Client: The target is a DUF4168 domain-containing protein from Flavobacterium.

Target sequence: MKNFLVVGILFFSLVSFAQKTTQATLTSPQTTKSAGIDVKKVESNLEELSTVLTLTEQQRESFKELFTTKYRLLNEATGGSEERKEIIYQTIARKIEASIPADQFEKLKANKEVFHNITH

Starting binder sequence: SNFYAFLFFNFNRRNNFNLDLEVEVYLALRRGDDDDEDVREIRAAYRRLERDMAEMRRAVRRGDEAALEETAERIQREYDRIERLLERRRA

Here is the predicted structure of the unmutated complex.
């Protein structure tokens, strides 16, 4: 009984918040148009990352979503400030660091070309 | 075990989805004046959010249902607060 309440509260709270943010960002028709082109870039990021780290299935799906969001944000920043792009790069790097153990992140960061490509 | 791994996966998926909020926060912090009360409030709220996110990850690893519930409620409140502060700056 308590287990169902905990799952229900957690799930509904996070879904409601995410949908609110998503509606402001993802309901734009312009965002939908670029999704097909970005699939190849996302798969390239995943392929490069996989040369450095061995990913679980759950990690692979999480990174797929991260890189998908990265390219959407960069596409929306086209014609905008370089400052916004720099912040996107830094934010992606922080999310990668938070998603894996510290030793794996250091291994990834040591591969400067791969690290640049997956964060930019 | 598998149940908590499922919750952790779904939580991480939604946190990656909230990158829009984080970009707007860091942009506001970079452009803002140190004297701006809204900038200070956004910074403080985001630091609390970061701590709550770290606690959520620890609670998932421990399988601590009470901590998951409490932390999820705090995270939601901080997201709502940050969104309100950012909206005020745009208006």

Consultant: All structures here are models, and every effect on binding is an estimate from them that no experiment has checked.

Client: With the starting binder as the reference, what does R31F do?

Consultant: The predicted effect is strongly negative. R31, on the binder's first helix, forms a salt bridge with target E83. Phenylalanine has no charge to offer that carboxylate, and the variant cannot be placed on the target with confidence. Losing the charge pair is a plausible cause.

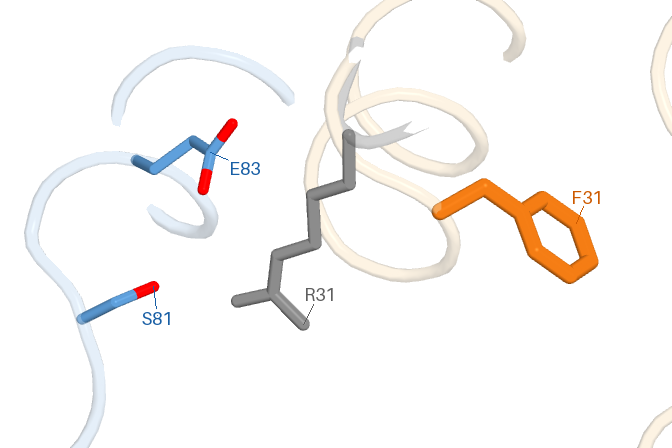
R31F laid onto the reference pose near target S81 and E83, with the old side chain gray, the new one orange and target residues blue. In every panel, a dashed line is a polar contact in that particular model; the text counts only contacts that most of the models share.

Client: What about Q76A, on the binder's third helix?

Consultant: It is predicted to be tolerated, and the reference stays. Q76 rests against target S13, whereas the short alanine only grazes target I9. The binder shifts and loses contacts with target V6, F17 and I87 at no evident cost, so the glutamine seems dispensable.

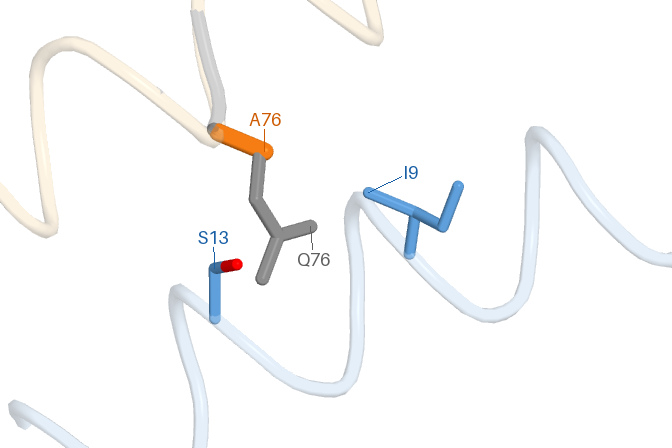
Q76A with target I9 and S13, the old binder laid onto the new pose.

Client: How does L19E fare?

Consultant: The predicted effect is neutral, so it is not kept. Glutamate lies against target T69 and K95, just as the first-helix leucine does, without forming a salt bridge to the lysine. A shift in pose trades a few neighboring contacts for others. The site apparently does not require a hydrophobic side chain.

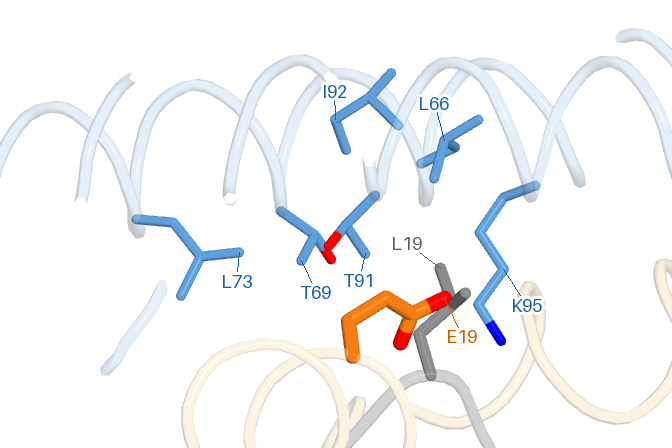
L19E among target L66, T69, L73, T91, I92 and K95.

Client: The next step combines F3I/R13S.

Consultant: The pair is predicted to bind about as well as the reference, which stands. Near the binder's N-terminus, F3 touches target V7, while isoleucine finds no lasting partner. Binder R13 lies along target E65 in a salt bridge, which serine replaces with a hydrogen bond. Neither the aromatic ring nor that charge pair looks essential.

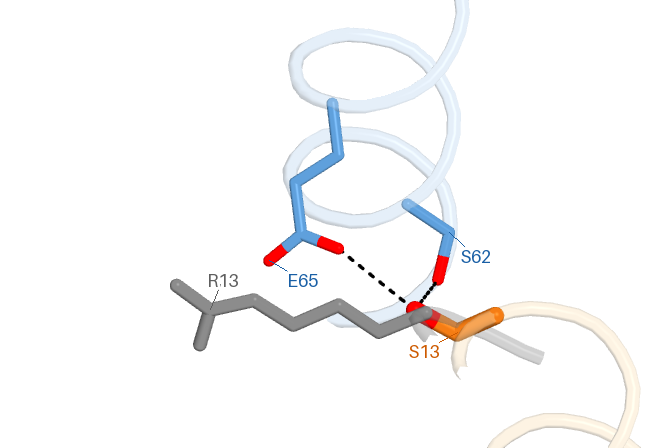
R13S beside target S62 and E65.

Client: And R31N?

Consultant: That is predicted to be damaging, and it is dropped. Asparagine is polar, but it is neutral and much shorter than arginine, so it cannot reproduce the salt bridge to target E83. The model again finds no reliable binding arrangement. Polarity alone seems insufficient here.

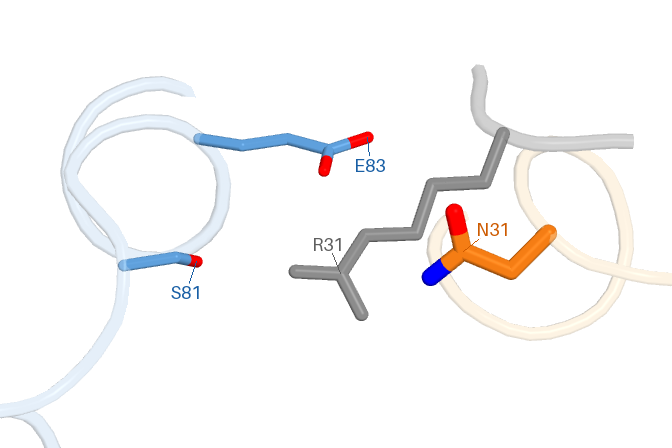
R31N near target S81 and E83.

Client: What happens with R14L/L27M?

Consultant: Predicted binding is essentially unchanged, and the reference remains. Leucine at binder position 14 keeps the arginine's contact with target L14. Farther along the first helix, methionine covers target E83, R84 and I87, as L27 does. Both replacements supply a similar nonpolar surface, which may be all these contacts need.

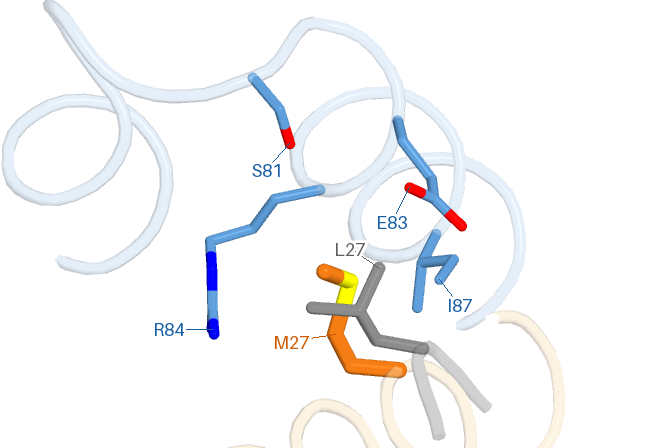
L27M with target S81, E83, R84 and I87.

Client: What do the predictions say about F11I/R31K?

Consultant: This variant is expected to be a weaker binder and is set aside. Binder F11 leans on target L14, a contact isoleucine does not hold. Lysine keeps the positive charge at position 31, yet only brushes target E83. The pose moves, and the third helix loses contacts with target V6 and F17. Arginine's reach and broad guanidinium group may matter, but either mutation could be responsible.

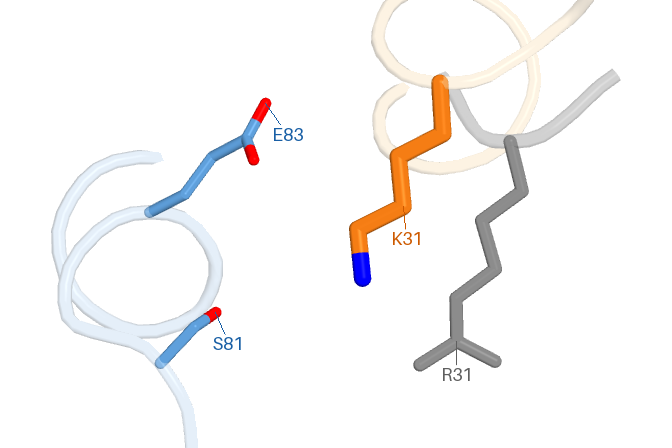
R31K near target S81 and E83.

Client: How about R13K/L19A?

Consultant: The predicted effect is positive, and this becomes the reference. Lysine retains the salt bridge to target E65, while alanine only skims target T69, T91 and K95, leaving room where leucine sat. The binder resettles: its N12 hydrogen-bonds to target S62, its V23 meets target T91, and R57 on its second helix hydrogen-bonds to the backbone of target A98. Binder Y79 loses touch with target F17. Less bulk may allow a better fit, though the two mutations' contributions cannot be separated.

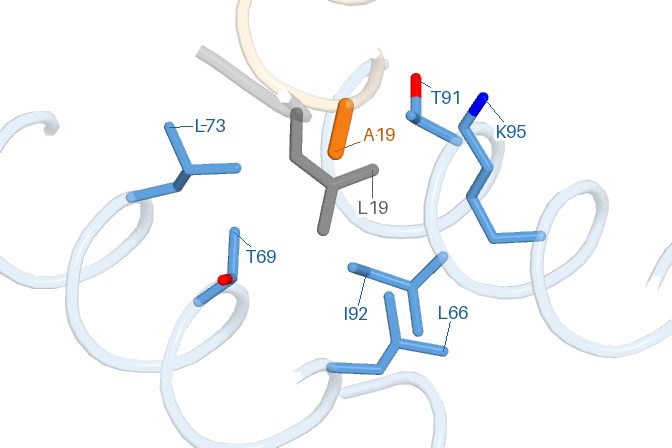
L19A among target L66, T69, L73, T91, I92 and K95.

Client: On that background, what does E69R/E73R do?

Consultant: The model makes it less likely to bind, so R13K/L19A remains the reference. Both charge reversals are on the third helix. Binder E69 contacts target V7, but its replacement has no steady partner, and position 73 exchanges a faint contact with target L5 for one with target F17. The shifted pose gives up the hydrogen bonds from binder N12 and R57, which may account for the decline.

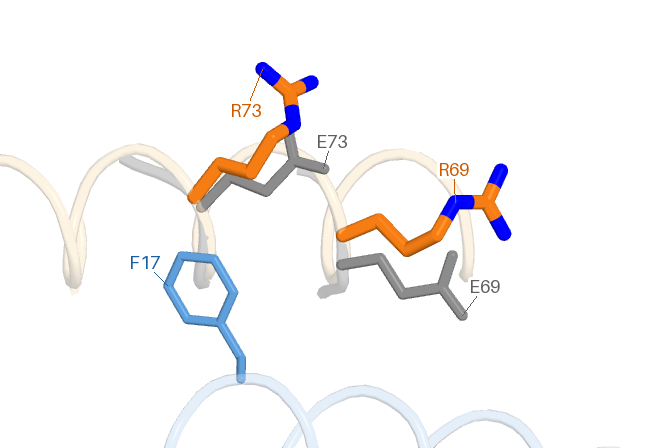
E69R/E73R with target F17, the old binder laid onto the new pose.

Client: What is the outcome for E24Y?

Consultant: It is predicted to bind far worse and is discarded. E24, on the binder's first helix, makes a salt bridge with target R84. Tyrosine replaces the negative charge with a bulky ring, and no dependable pose emerges. This suggests a second important charge pair, right beside the one at target E83.

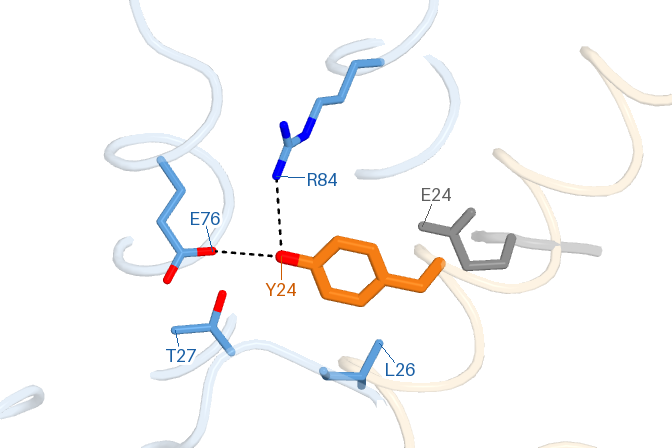
E24Y with target L26, T27, E76 and R84.

Client: And E22Y?

Consultant: This is predicted to be severely damaging, so the reference holds. Binder E22 touches target T91 and forms salt bridges with both R94 and K95 of the target. Tyrosine still lies against T91 and K95 but can pair with neither charge. The binder moves and loses hydrogen bonds from N12 and R57. Its E50 and Y26 pick up target R94, apparently without making up the loss.

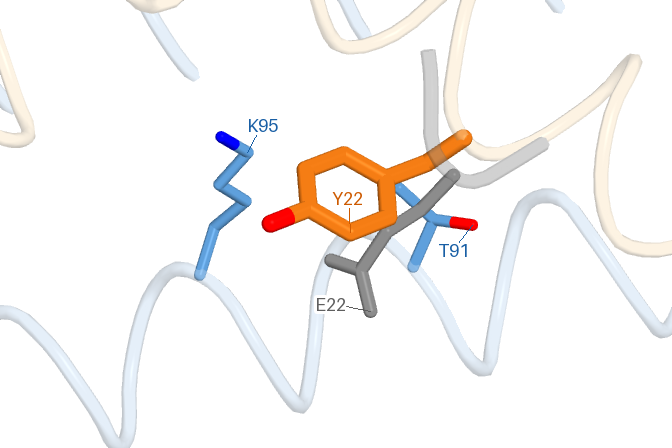
E22Y with target T91 and K95, the old binder laid onto the new pose.

Client: The next step is E69R/R77G.

Consultant: The predicted effect is negative, and neither mutation is carried forward. Binder position 69 switches from target V7 to L10, and position 77 has no stable target contact before or after. The shifted binder even gains contacts through F3 and L7, so the contacts do not explain the result. Glycine may destabilize the third helix, or E69R, shared with the earlier pair, may be unfavorable.

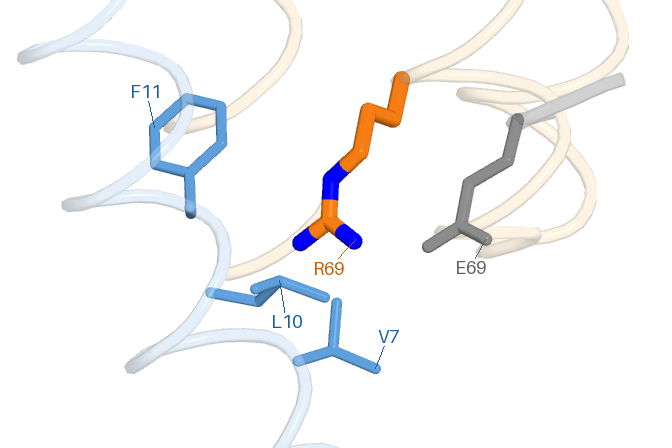
E69R near target V7, L10 and F11.

Client: What does R31L give?

Consultant: It is expected to be a much weaker binder and is not retained. Leucine suits a helix but cannot form arginine's salt bridge with target E83, and the model has no confidence in where the variant sits. Aromatic, neutral polar and aliphatic replacements all fall short, which points to the charge interaction.

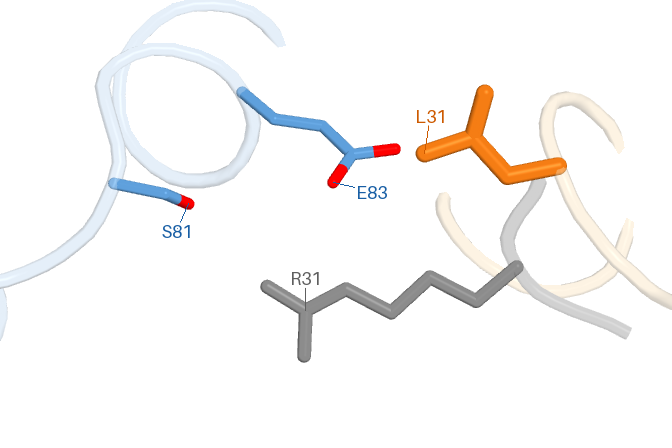
R31L laid onto the reference pose near target S81 and E83.

Client: How does L27I/L68M compare with the reference?

Consultant: It is predicted to bind worse, leaving the reference in place. Isoleucine at binder position 27 keeps target I87 but trades E83 for R84. On the third helix, position 68 moves from target F11 to V6. In the altered pose, binder E22 loses its contact with target T91 and its bridge to R94, and binder N12 loses its hydrogen bond. Those losses may be the cost, though neither mutation can be singled out.

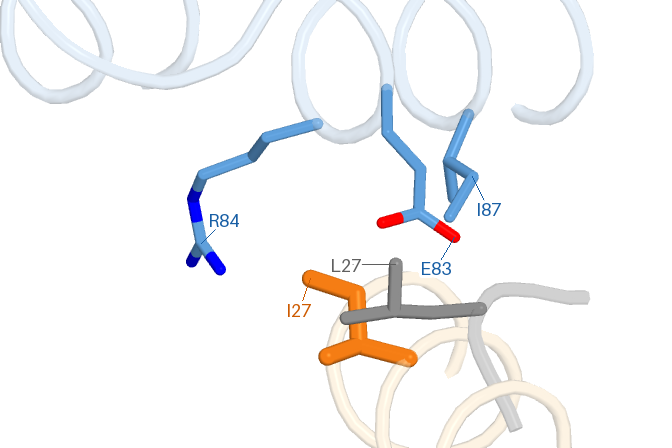
L27I with target E83, R84 and I87.

Client: What about R14Y?

Consultant: The predicted effect is negligible, and the reference is unchanged. Binder R14 now lies against target F11, while tyrosine, after a shift in pose, rests on target L10. One contact with a hydrophobic residue replaces another. Together with the earlier leucine variant, this suggests a permissive position.

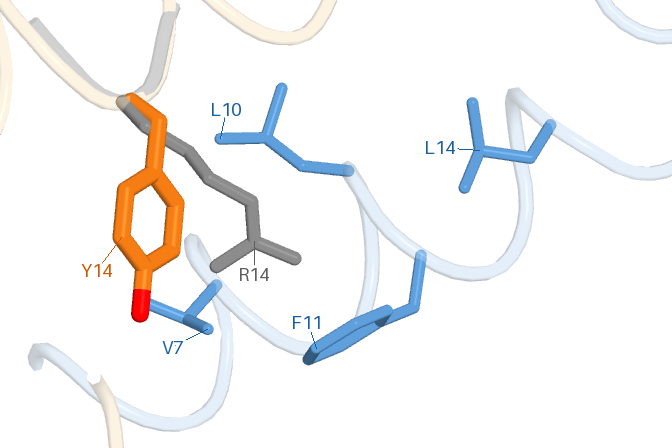
R14Y with target V7, L10, F11 and L14.

Client: And Y26L?

Consultant: That is predicted to be tolerated, with no gain to carry forward. Y26, on the first helix, covers target I87 and R94, and leucine keeps only I87. As the pose adjusts, binder F8 reaches target Q59 and binder L27 reaches target R84. A nonpolar contact with I87 may be enough here.

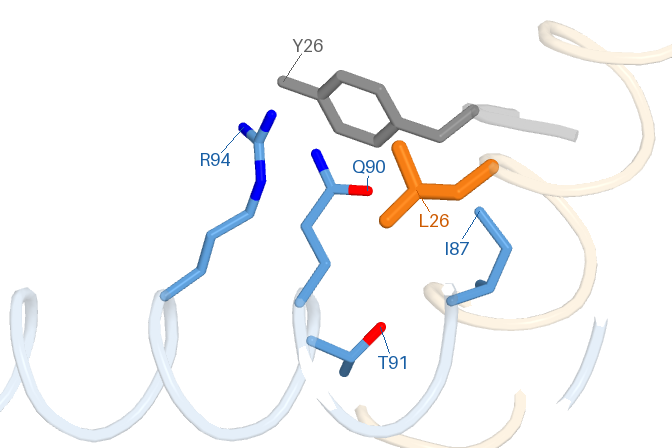
Y26L with target I87, Q90, T91 and R94.

Client: What does Y79R do?

Consultant: It is predicted to bind far better and joins R13K/L19A in the new reference. Neither tyrosine nor arginine at this third-helix position holds a steady contact with the target, so direct contacts do not explain the gain. The pose shifts, ending a close approach between two negative charges, binder D20 and target E76, but also breaking binder N12's hydrogen bond to target S62. Relief of that repulsion might contribute.

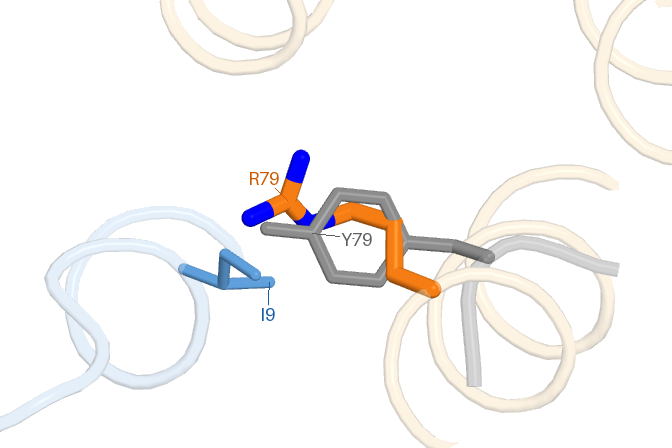
Y79R with target I9.

Client: From there, what is the effect of D20P?

Consultant: It is predicted to be advantageous and is added to the reference. Binder D20 forms a salt bridge with target R72, whereas proline nestles against target T69 and L73. Binder F9 also gains contacts with target Q58 and E61. Proline often disrupts a helix, but here its compact nonpolar ring seems to suit the surface better than the charge does.

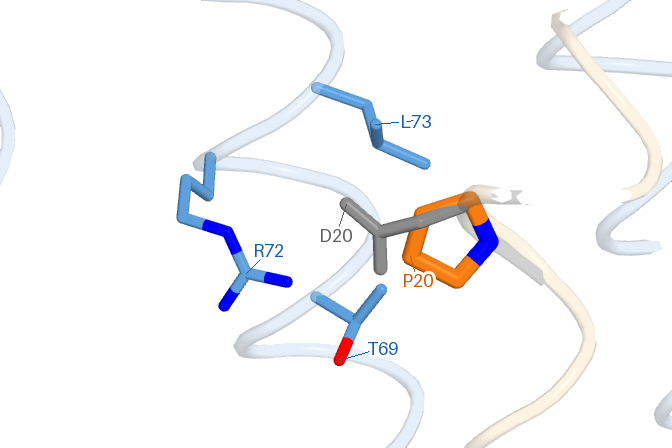
D20P with target T69, R72 and L73.

Client: How does F9I fare?

Consultant: It is about as likely to bind, by the model, so the reference stays. F9, on the binder's first helix, spans target L14, Q58 and E61, while isoleucine reaches only Q58. The pose shifts, and binder K13 loses its bridge to target E65, while binder N16 gains a hydrogen bond to target S62. This region seems able to trade contacts at little cost.

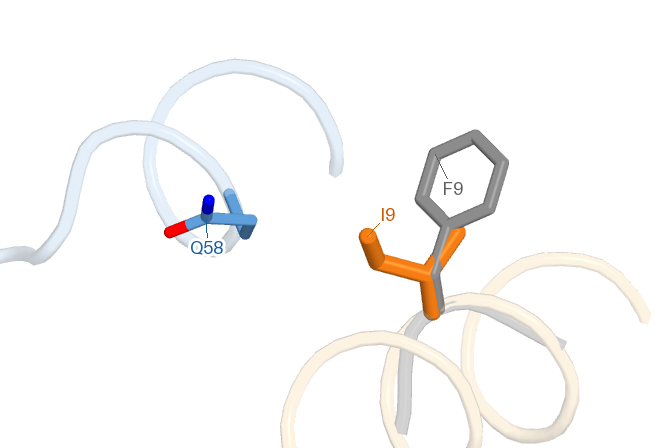
F9I with target Q58, the old binder laid onto the new pose.

Client: Which design is best overall?

Consultant: The one carrying R13K/L19A/D20P/Y79R. It is predicted to bind far better than the starting binder, with a confidently modeled interface.

Final binder sequence: SNFYAFLFFNFNKRNNFNAPLEVEVYLALRRGDDDDEDVREIRAAYRRLERDMAEMRRAVRRGDEAALEETAERIQRERDRIERLLERRRA

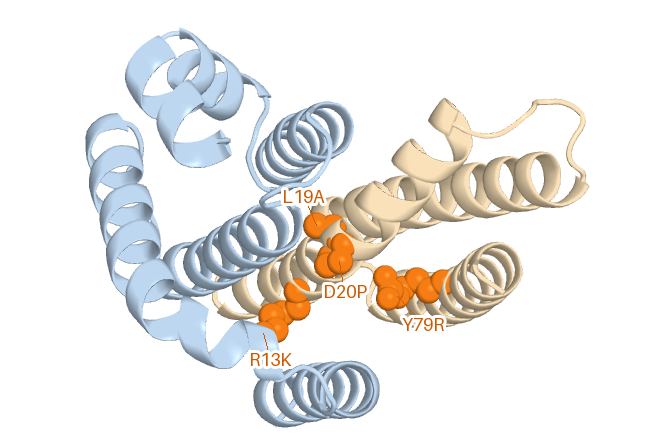
The whole final complex, with the target pale blue, the binder pale orange and the side chains that differ from the start as orange spheres.

Client: What does this target want from a binder?

Consultant: The predictions favor a first helix with three charged anchors: arginine at binder position 31 for target E83, glutamate at 24 for target R84, and glutamate at 22 for target R94 and K95. Among them, binder V23, Y26 and L27 cover the nonpolar surface around target I87. Leucine is tolerated at 26, as is methionine at 27 alongside R14L.

Closer to the binder's N-terminus, the model favors proline at 20 against target T69 and L73, and the combination of a small alanine at 19 with lysine at 13 facing target E65. Binder N15, N16 and R57 add hydrogen bonds to the target's backbone, though their importance is untested. Arginine is favored over tyrosine at binder position 79 for reasons that remain unclear, while positions 3, 9, 14 and 76 appear more forgiving.

The predictions argue most strongly against putting aromatic or aliphatic side chains in place of the charged anchors, and even lysine is a doubtful substitute at 31. They also disfavor L27I/L68M and both combinations containing E69R. Not every salt bridge needs protecting: those to target E65 and R72 appear expendable, while those at binder positions 22, 24 and 31 are the ones to keep.